Side-chain changes in an antibody Fv designed against a biotinyl-binding domain

The target was the biotinyl-binding domain of pyruvate carboxylase from Aspergillus terreus. The site spanned several strands and adjoining loops, mixing hydrophobic, polar and charged side chains.

Target sequence: KADVGDSSQVGAPMSGVVVEIRVHDGLEVKKGDPLAVLSAMKMEMVISAPHSGKVSGLLVKEGDSVDGQDLVCKIT

Starting Fv: VH: QVQLQESGPGLVKPSETLSLTCTVSGFSISRYHLHWVRQAPGKGLEWLGVILLSGKTKYNTPFTSRLTISVDTSKNQFSLKLSSVTAADTAVYYCARSDTTDLDHWGQGTLVTVSS VL: EIVLTQSPDFQSVTPKEKVTITCRASQSVGSYLHWYQQKPDQSPKLLIKHASTLESGIPSRFSGSGSGTDFTLTINSLEAEDAATYYCQQSRRMPWTFGQGTKLEIK

Structure prediction before any mutation:
Amino acid sequence: KADVGDSSQVGAPMSGVVVEIRVHDGLEVKKGDPLAVLSAMKMEMVISAPHSGKVSGLLVKEGDSVDGQDLVCKIT
Amino acid sequence: QVQLQESGPGLVKPSETLSLTCTVSGFSISRYHLHWVRQAPGKGLEWLGVILLSGKTKYNTPFTSRLTISVDTSKNQFSLKLSSVTAADTAVYYCARSDTTDLDHWGQGTLVTVSS
Amino acid sequence: EIVLTQSPDFQSVTPKEKVTITCRASQSVGSYLHWYQQKPDQSPKLLIKHASTLESGIPSRFSGSGSGTDFTLTINSLEAEDAATYYCQQSRRMPWTFGQGTKLEIK
């Protein structure tokens, strides 16, 4: 689970299946850049970077099931 | 009244391509993940692969070079092609759907026999 | 690949008895484990989703429990119509996998 007190941790916003990964470890991103696409309840949802930084600790693959607040990656 | 129904030839010769169609009713295939599962006679269930609602496909490892799953939204159908079949591919083939991670509706299954 | 191992492979049971079937995953699947019933010459039917949620239309004598690696399907007071093969299936990570099955027969 993502630690809500750690702004570098990016959690999944809801339960679903990861249908696309848009980033890799080491990639620099800006606030709003897409990180992953989640299929939830017959709709797609984009997980976006909450702030600028460098992606690390990517924990999900395409096809994985996640729950809300499962850790997706860090941005430092 | 969600329904899925498999159709295609029941007999396929070795080295040829097995081709099946799943026709669905009661839901739009663009709103679900669409799966193929098979079961050899007297054996357990084997997941073959999925086409996700995004259009991306994921195949079970032994089938990555031989399996194609595709969708035809205009006909509310999706299909399976499995190339270079052998007797080991003899099985009942099921289509199924998921909106999350459980396979909540299945077709009735169709037996495909691979024989000379 | 996540391997699911069911126990037992086969069980002969008397009606009205409690039946317990287990499923062990080779690595954690969280609650992404589902149970199916398959009667002879029929397609599988979803019984329990997400470890413990009863699918609509399934009799309440069926229940599921567990999380992580160890899961149990329970039939509380078996009926003759429950003679079938039961499969667990994980959806935590692709490729999705099934257990080898547990066949229940009536004595």

One part of the site comprised target V17, V19 and S39 to E44, and the other L59 and K61 to D67. Residues were numbered sequentially along each chain, not by an antibody scheme. All structures and binding effects were computed, and would require experiments to confirm them. Each mutant was made from and compared with the best design so far, termed the parent.

1. Combining heavy-chain Y32→V and K56→L with light-chain Y32→N was predicted to be a setback. In the parent, heavy-chain Y32 hydrogen-bonded to target K42, heavy-chain K56 formed a salt bridge with target E62, and light-chain Y32 lay against target S65 and D67. The mutant could not be placed reliably, leaving its contacts unknown.

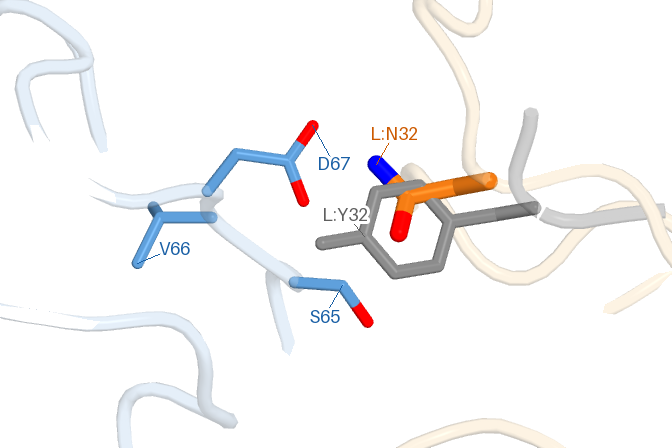
Light-chain Y32→N beside target S65, V66 and D67, with the old side chain gray, the new one orange and target residues blue. The close-ups each come from a single predicted structure, whose polar contacts are dashed; the text goes by what most predictions agree on, which may be fewer bonds.

2. The predicted affinity conferred by heavy-chain H33→N and light-chain R93→S trailed that of the parent. The histidine had hydrogen-bonded to target S39; in an altered pose, asparagine met target M43 and the E44 backbone. Serine lost the arginine's salt bridge to target D64. Either mutation could have been responsible.

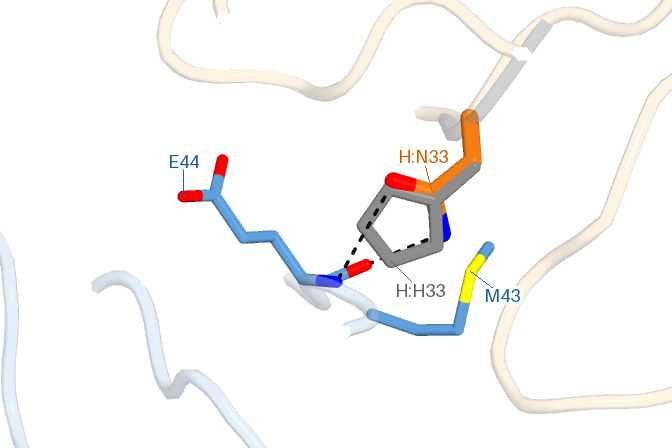
Heavy-chain H33→N near target M43 and E44, with the old binder superimposed on the new pose.

3. With heavy-chain H33→M and light-chain S91→A, the Fv was predicted to bind better, and it became the parent. Methionine exchanged the hydrogen bond to target S39 for contact with V17, a plausible partner for its flexible, nonpolar side chain. Alanine kept the backbone hydrogen bond to target S65, which required no hydroxyl. Their contributions were not separated.

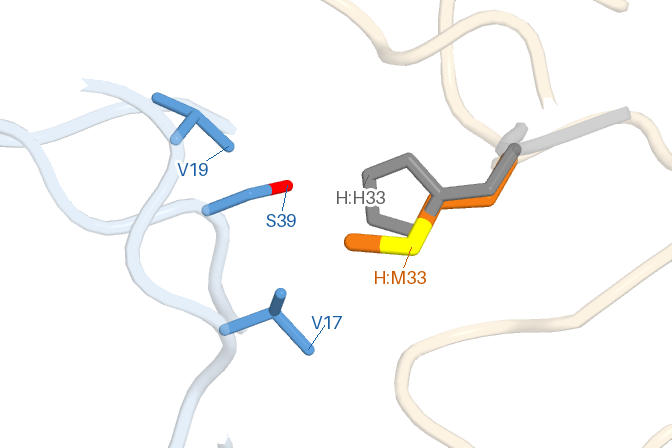
Heavy-chain H33→M with target V17, V19 and S39.

4. Heavy-chain L53→E was likely neutral for predicted binding and was not kept. Leucine had rested against target K42, M43 and E44, whereas glutamate retained K42 and hydrogen-bonded to S39. Elsewhere, heavy-chain K56 lost its salt bridge to target E62, so gains and losses may have cancelled.

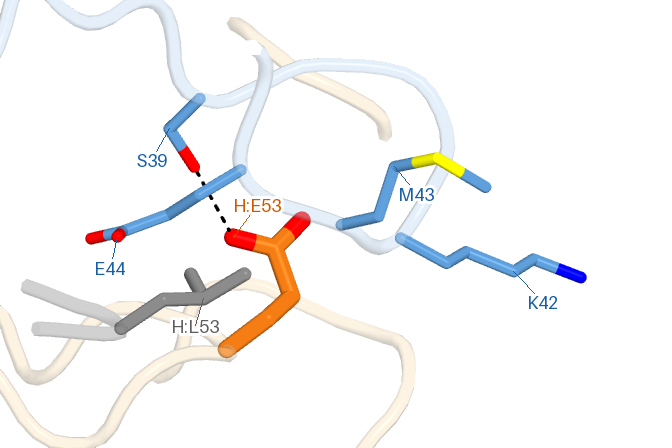
Heavy-chain L53→E among target S39, K42, M43 and E44.

5. The computed affinity conferred by light-chain Y32→F exceeded that of the parent, and the mutation was carried forward. Removing the hydroxyl removed hydrogen bonds to target D67 and the V66 backbone, but the ring now lay against V66 as well as S65 and D67. Those bonds may not have repaid the cost of stripping water from the hydroxyl.

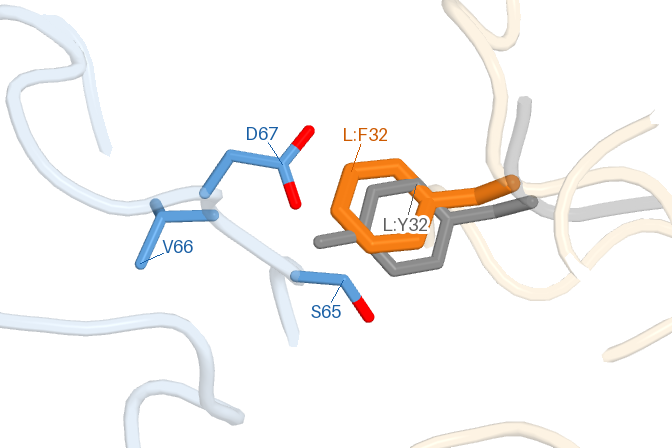
Light-chain Y32→F with target S65, V66 and D67.

6. As for heavy-chain L53→Q, the modelled Fv probably bound worse. Like glutamate, glutamine hydrogen-bonded to target S39, but it kept none of leucine's packing against K42, M43 and E44. Glutamate had preserved the contact with target K42, which might explain why it was better tolerated.

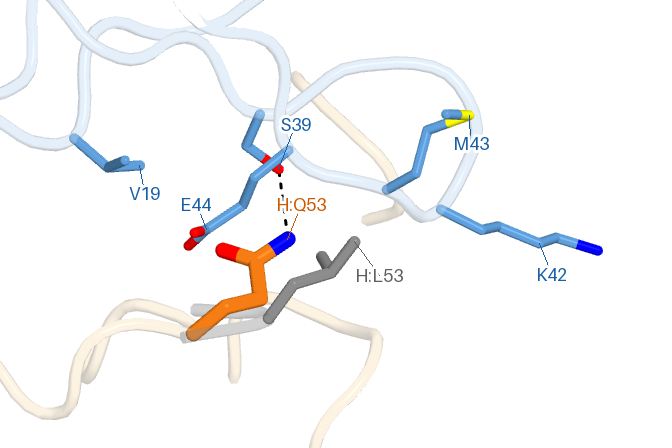
Heavy-chain L53→Q with target V19, S39 and K42 to E44.

7. Heavy-chain R31→D with light-chain A91→S was predicted to make little difference, and the parent stood. Aspartate touched target K42 as arginine had, without forming a salt bridge, and serine kept the backbone bond to target S65. Heavy-chain Y32 and L53 lost some packing, perhaps offset by new binder contacts with target M41 and G63.

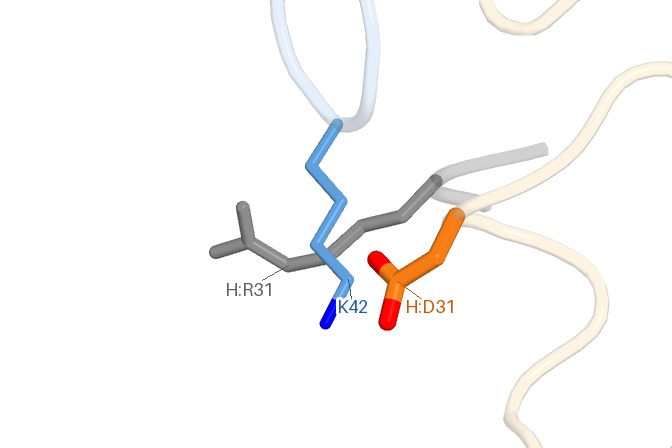
Heavy-chain R31→D beside target K42.

8. The expected affinity with light-chain R92→H fell below that of the parent. The bond between this residue's backbone and that of target S65 survived, but arginine's further hydrogen bond to that backbone and its salt bridge with target D64 did not. Histidine, shorter and mostly uncharged, was presumably a poor substitute beside this acidic stretch.

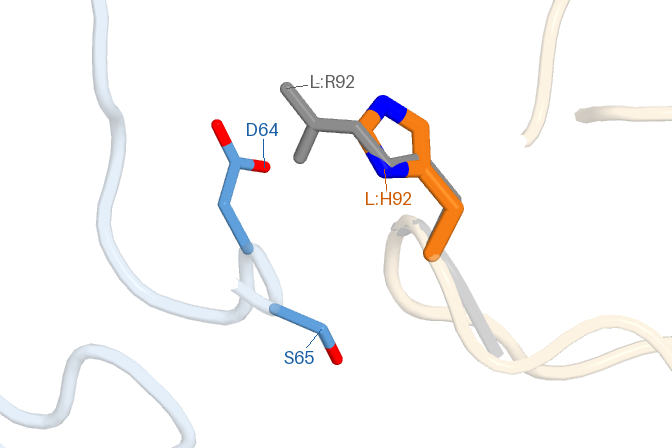
Light-chain R92→H with target D64 and S65.

9. With light-chain F32→L and M94→I, the Fv was predicted to bind far worse. Phenylalanine had covered target S65 to D67, and methionine had rested on target G63. Branched side chains may have fitted less well than a flat ring and a flexible chain, but no dependable structure emerged to show this.

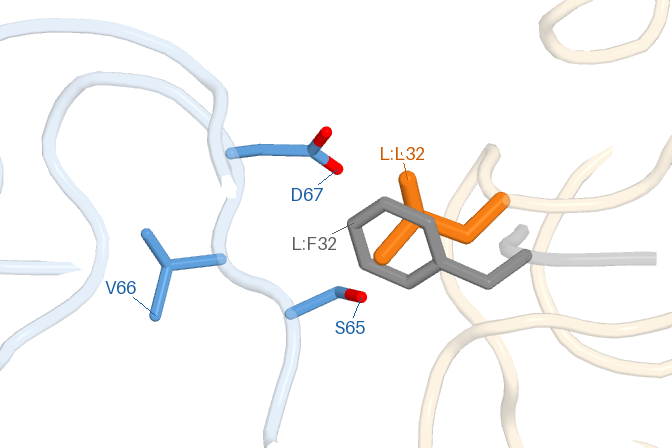
Light-chain F32→L near target S65, V66 and D67.

10. Heavy-chain M33→H with light-chain G30→S and F32→Y was a predicted setback. Histidine traded packing against target V17 for a hydrogen bond to S39, serine bonded to target D67, and tyrosine recovered its bonds to target V66 and D67. Every mutation thus added hydrogen bonding, suggesting that such bonds were worth less here than the nonpolar contact surrendered.

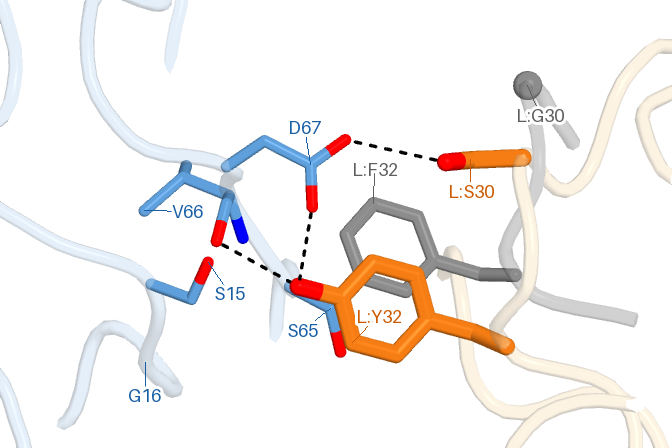
Light-chain F32→Y and G30→S with target S15, G16 and S65 to D67.

11. The modelled affinity conferred by light-chain F32→N and A91→Y roughly equalled that of the parent, which was retained. Asparagine only grazed target S65 and D67, while tyrosine kept the backbone bond to S65 and added packing against it. The new ring may have compensated for the lost one, although neither mutation was examined alone.

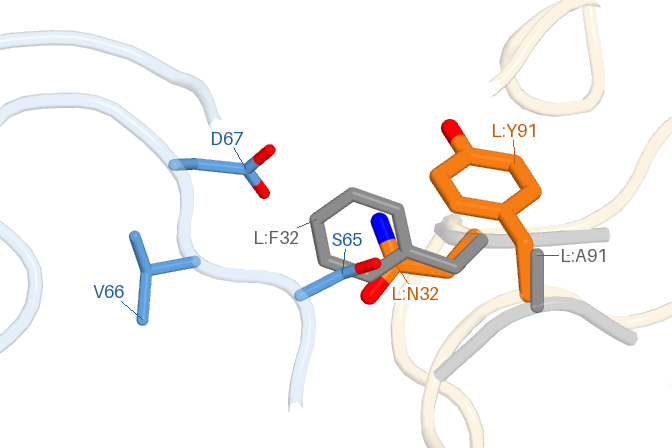
Light-chain F32→N and A91→Y with target S65, V66 and D67.

12. As for heavy-chain T101→V with light-chain A91→G, predicted binding ended up weaker. Valine, like threonine, scarcely reached target V17 and S65, and glycine preserved the backbone bond to S65. These contacts did not explain the result, though glycine may have loosened its loop, and heavy-chain contacts with target K42, E44 and E62 were lost elsewhere.

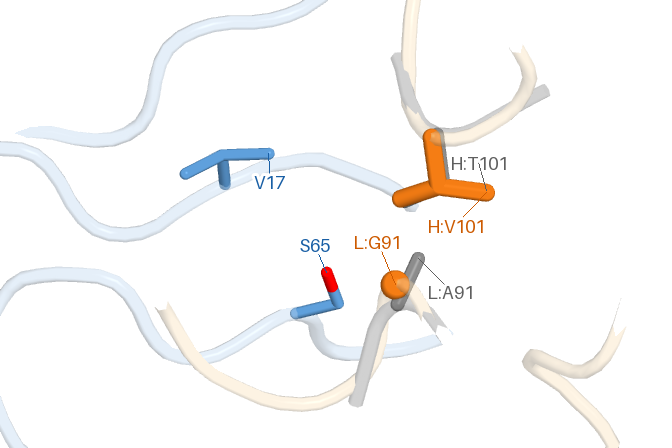
Heavy-chain T101→V and light-chain A91→G with target V17 and S65.

13. Pairing heavy-chain T101→V with light-chain F32→Y was computed to be a step backward. Valine again remained at the margin of target V17 and S65, while tyrosine replaced packing against target V66 with hydrogen bonds to V66 and D67. This agreed with the preference for phenylalanine in mutant 5, although valine may also have contributed.

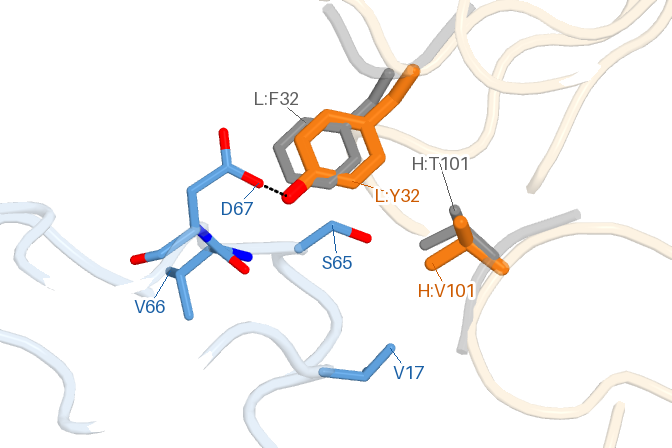
Light-chain F32→Y and heavy-chain T101→V with target V17 and S65 to D67.

14. The predicted affinity conferred by heavy-chain K58→L, T100→D and L103→I surpassed that of the parent, and all were carried forward. Leucine gave up lysine's salt bridge to target E62 and merely brushed E62 and G63. At position 100, faint contacts shifted from target S15 and G16 toward A40 and M41, while position 103 had no lasting contact before or after. The contacts offered no clear reason for the gain.

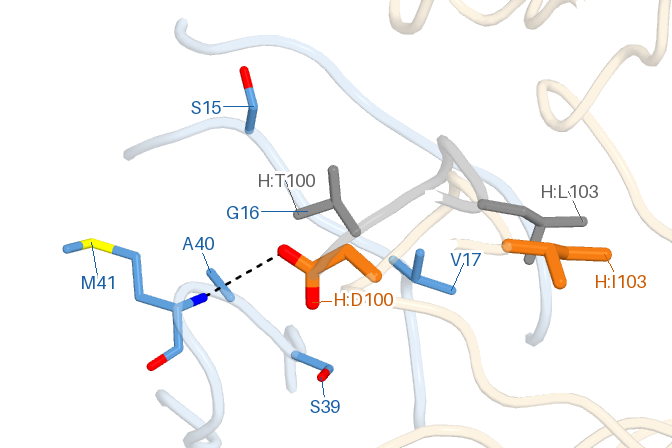
Heavy-chain T100→D and L103→I with target S15 to V17 and S39 to M41.

15. With heavy-chain I103→P, the Fv was expected to bind worse. Neither residue engaged the target steadily, so the effect was presumably indirect. Proline restricts the backbone and may have reshaped the third heavy-chain binding loop; heavy-chain L53 and S54 also lost contacts with target E44.

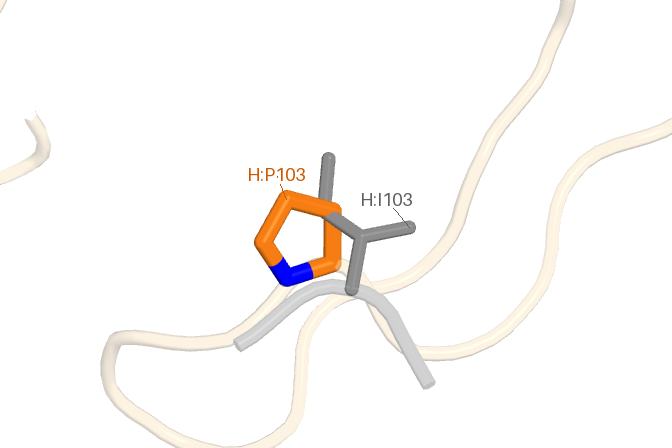
Heavy-chain I103→P, with no target residue near enough to be drawn.

16. Heavy-chain L53→Y with D100→Y was predicted to be a slight setback. At position 53, packing moved from target E44 to K42 and M43. At position 100, tyrosine replaced glancing contacts with packing against target S15 and G16 and hydrogen bonds to D67 and the V66 backbone. Accommodating the bulky, hydroxyl-bearing rings may have cost more than these contacts returned.

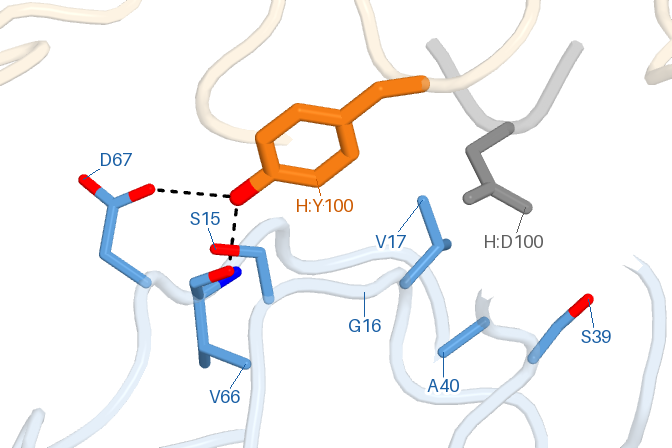
Heavy-chain D100→Y with target S15 to V17, S39, A40, V66 and D67.

17. The computed affinity with heavy-chain R31→D probably trailed that of the parent. In this parent, arginine hydrogen-bonded to the backbone of target K42, a residue the shorter aspartate hardly reached despite its complementary charge. Heavy-chain contacts with target E44 also lapsed. The neutral result of mutant 7 had involved a different parent and an accompanying mutation.

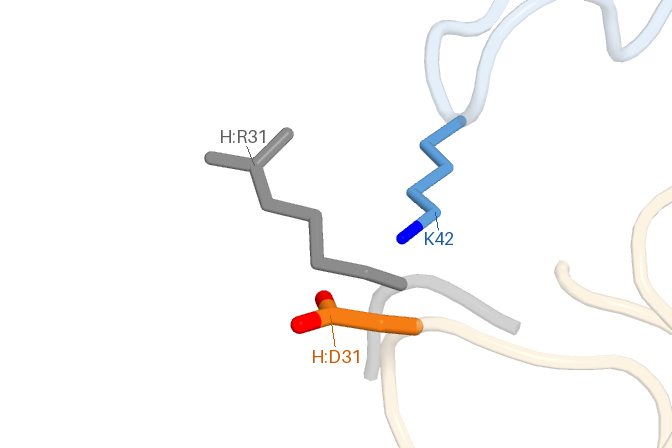
Heavy-chain R31→D near target K42.

The best design was mutant 14, which carried heavy-chain H33→M, K58→L, T100→D and L103→I together with light-chain Y32→F and S91→A. It was predicted to bind far better than the starting Fv, and its interface was modelled with moderate confidence.

Final Fv: VH: QVQLQESGPGLVKPSETLSLTCTVSGFSISRYMLHWVRQAPGKGLEWLGVILLSGKTLYNTPFTSRLTISVDTSKNQFSLKLSSVTAADTAVYYCARSDDTDIDHWGQGTLVTVSS VL: EIVLTQSPDFQSVTPKEKVTITCRASQSVGSFLHWYQQKPDQSPKLLIKHASTLESGIPSRFSGSGSGTDFTLTINSLEAEDAATYYCQQARRMPWTFGQGTKLEIK

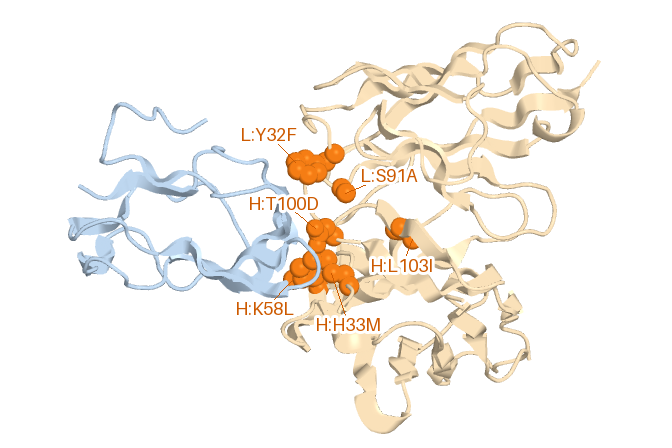
The final complex, with the target pale blue, the binder pale orange and side chains that differ from the start as orange spheres.

In the light chain, the predictions favored an aromatic ring without a hydroxyl at position 32, lying across target S65 to D67, and arginine over histidine at 92. Light-chain positions 91 and 92 held target S65 through their backbones, while light-chain R93 paired with target D64 and light-chain M94 covered target G63. In the heavy chain, the favored design placed nonpolar M33 against target V17, set R31, Y32 and acidic D99 around target K42, and paired basic K56 with target E62. Heavy-chain L53 and S54 met target E44, although glutamate was tolerated at 53.

The predictions disfavored proline at heavy-chain 103, probably glutamine at 53 and aspartate at 31 of the same chain, and especially the combination of light-chain L32 and I94. More broadly, they favored preserving close packing and backbone hydrogen bonds, since exchanging packing for side-chain hydrogen bonds repeatedly brought no predicted gain.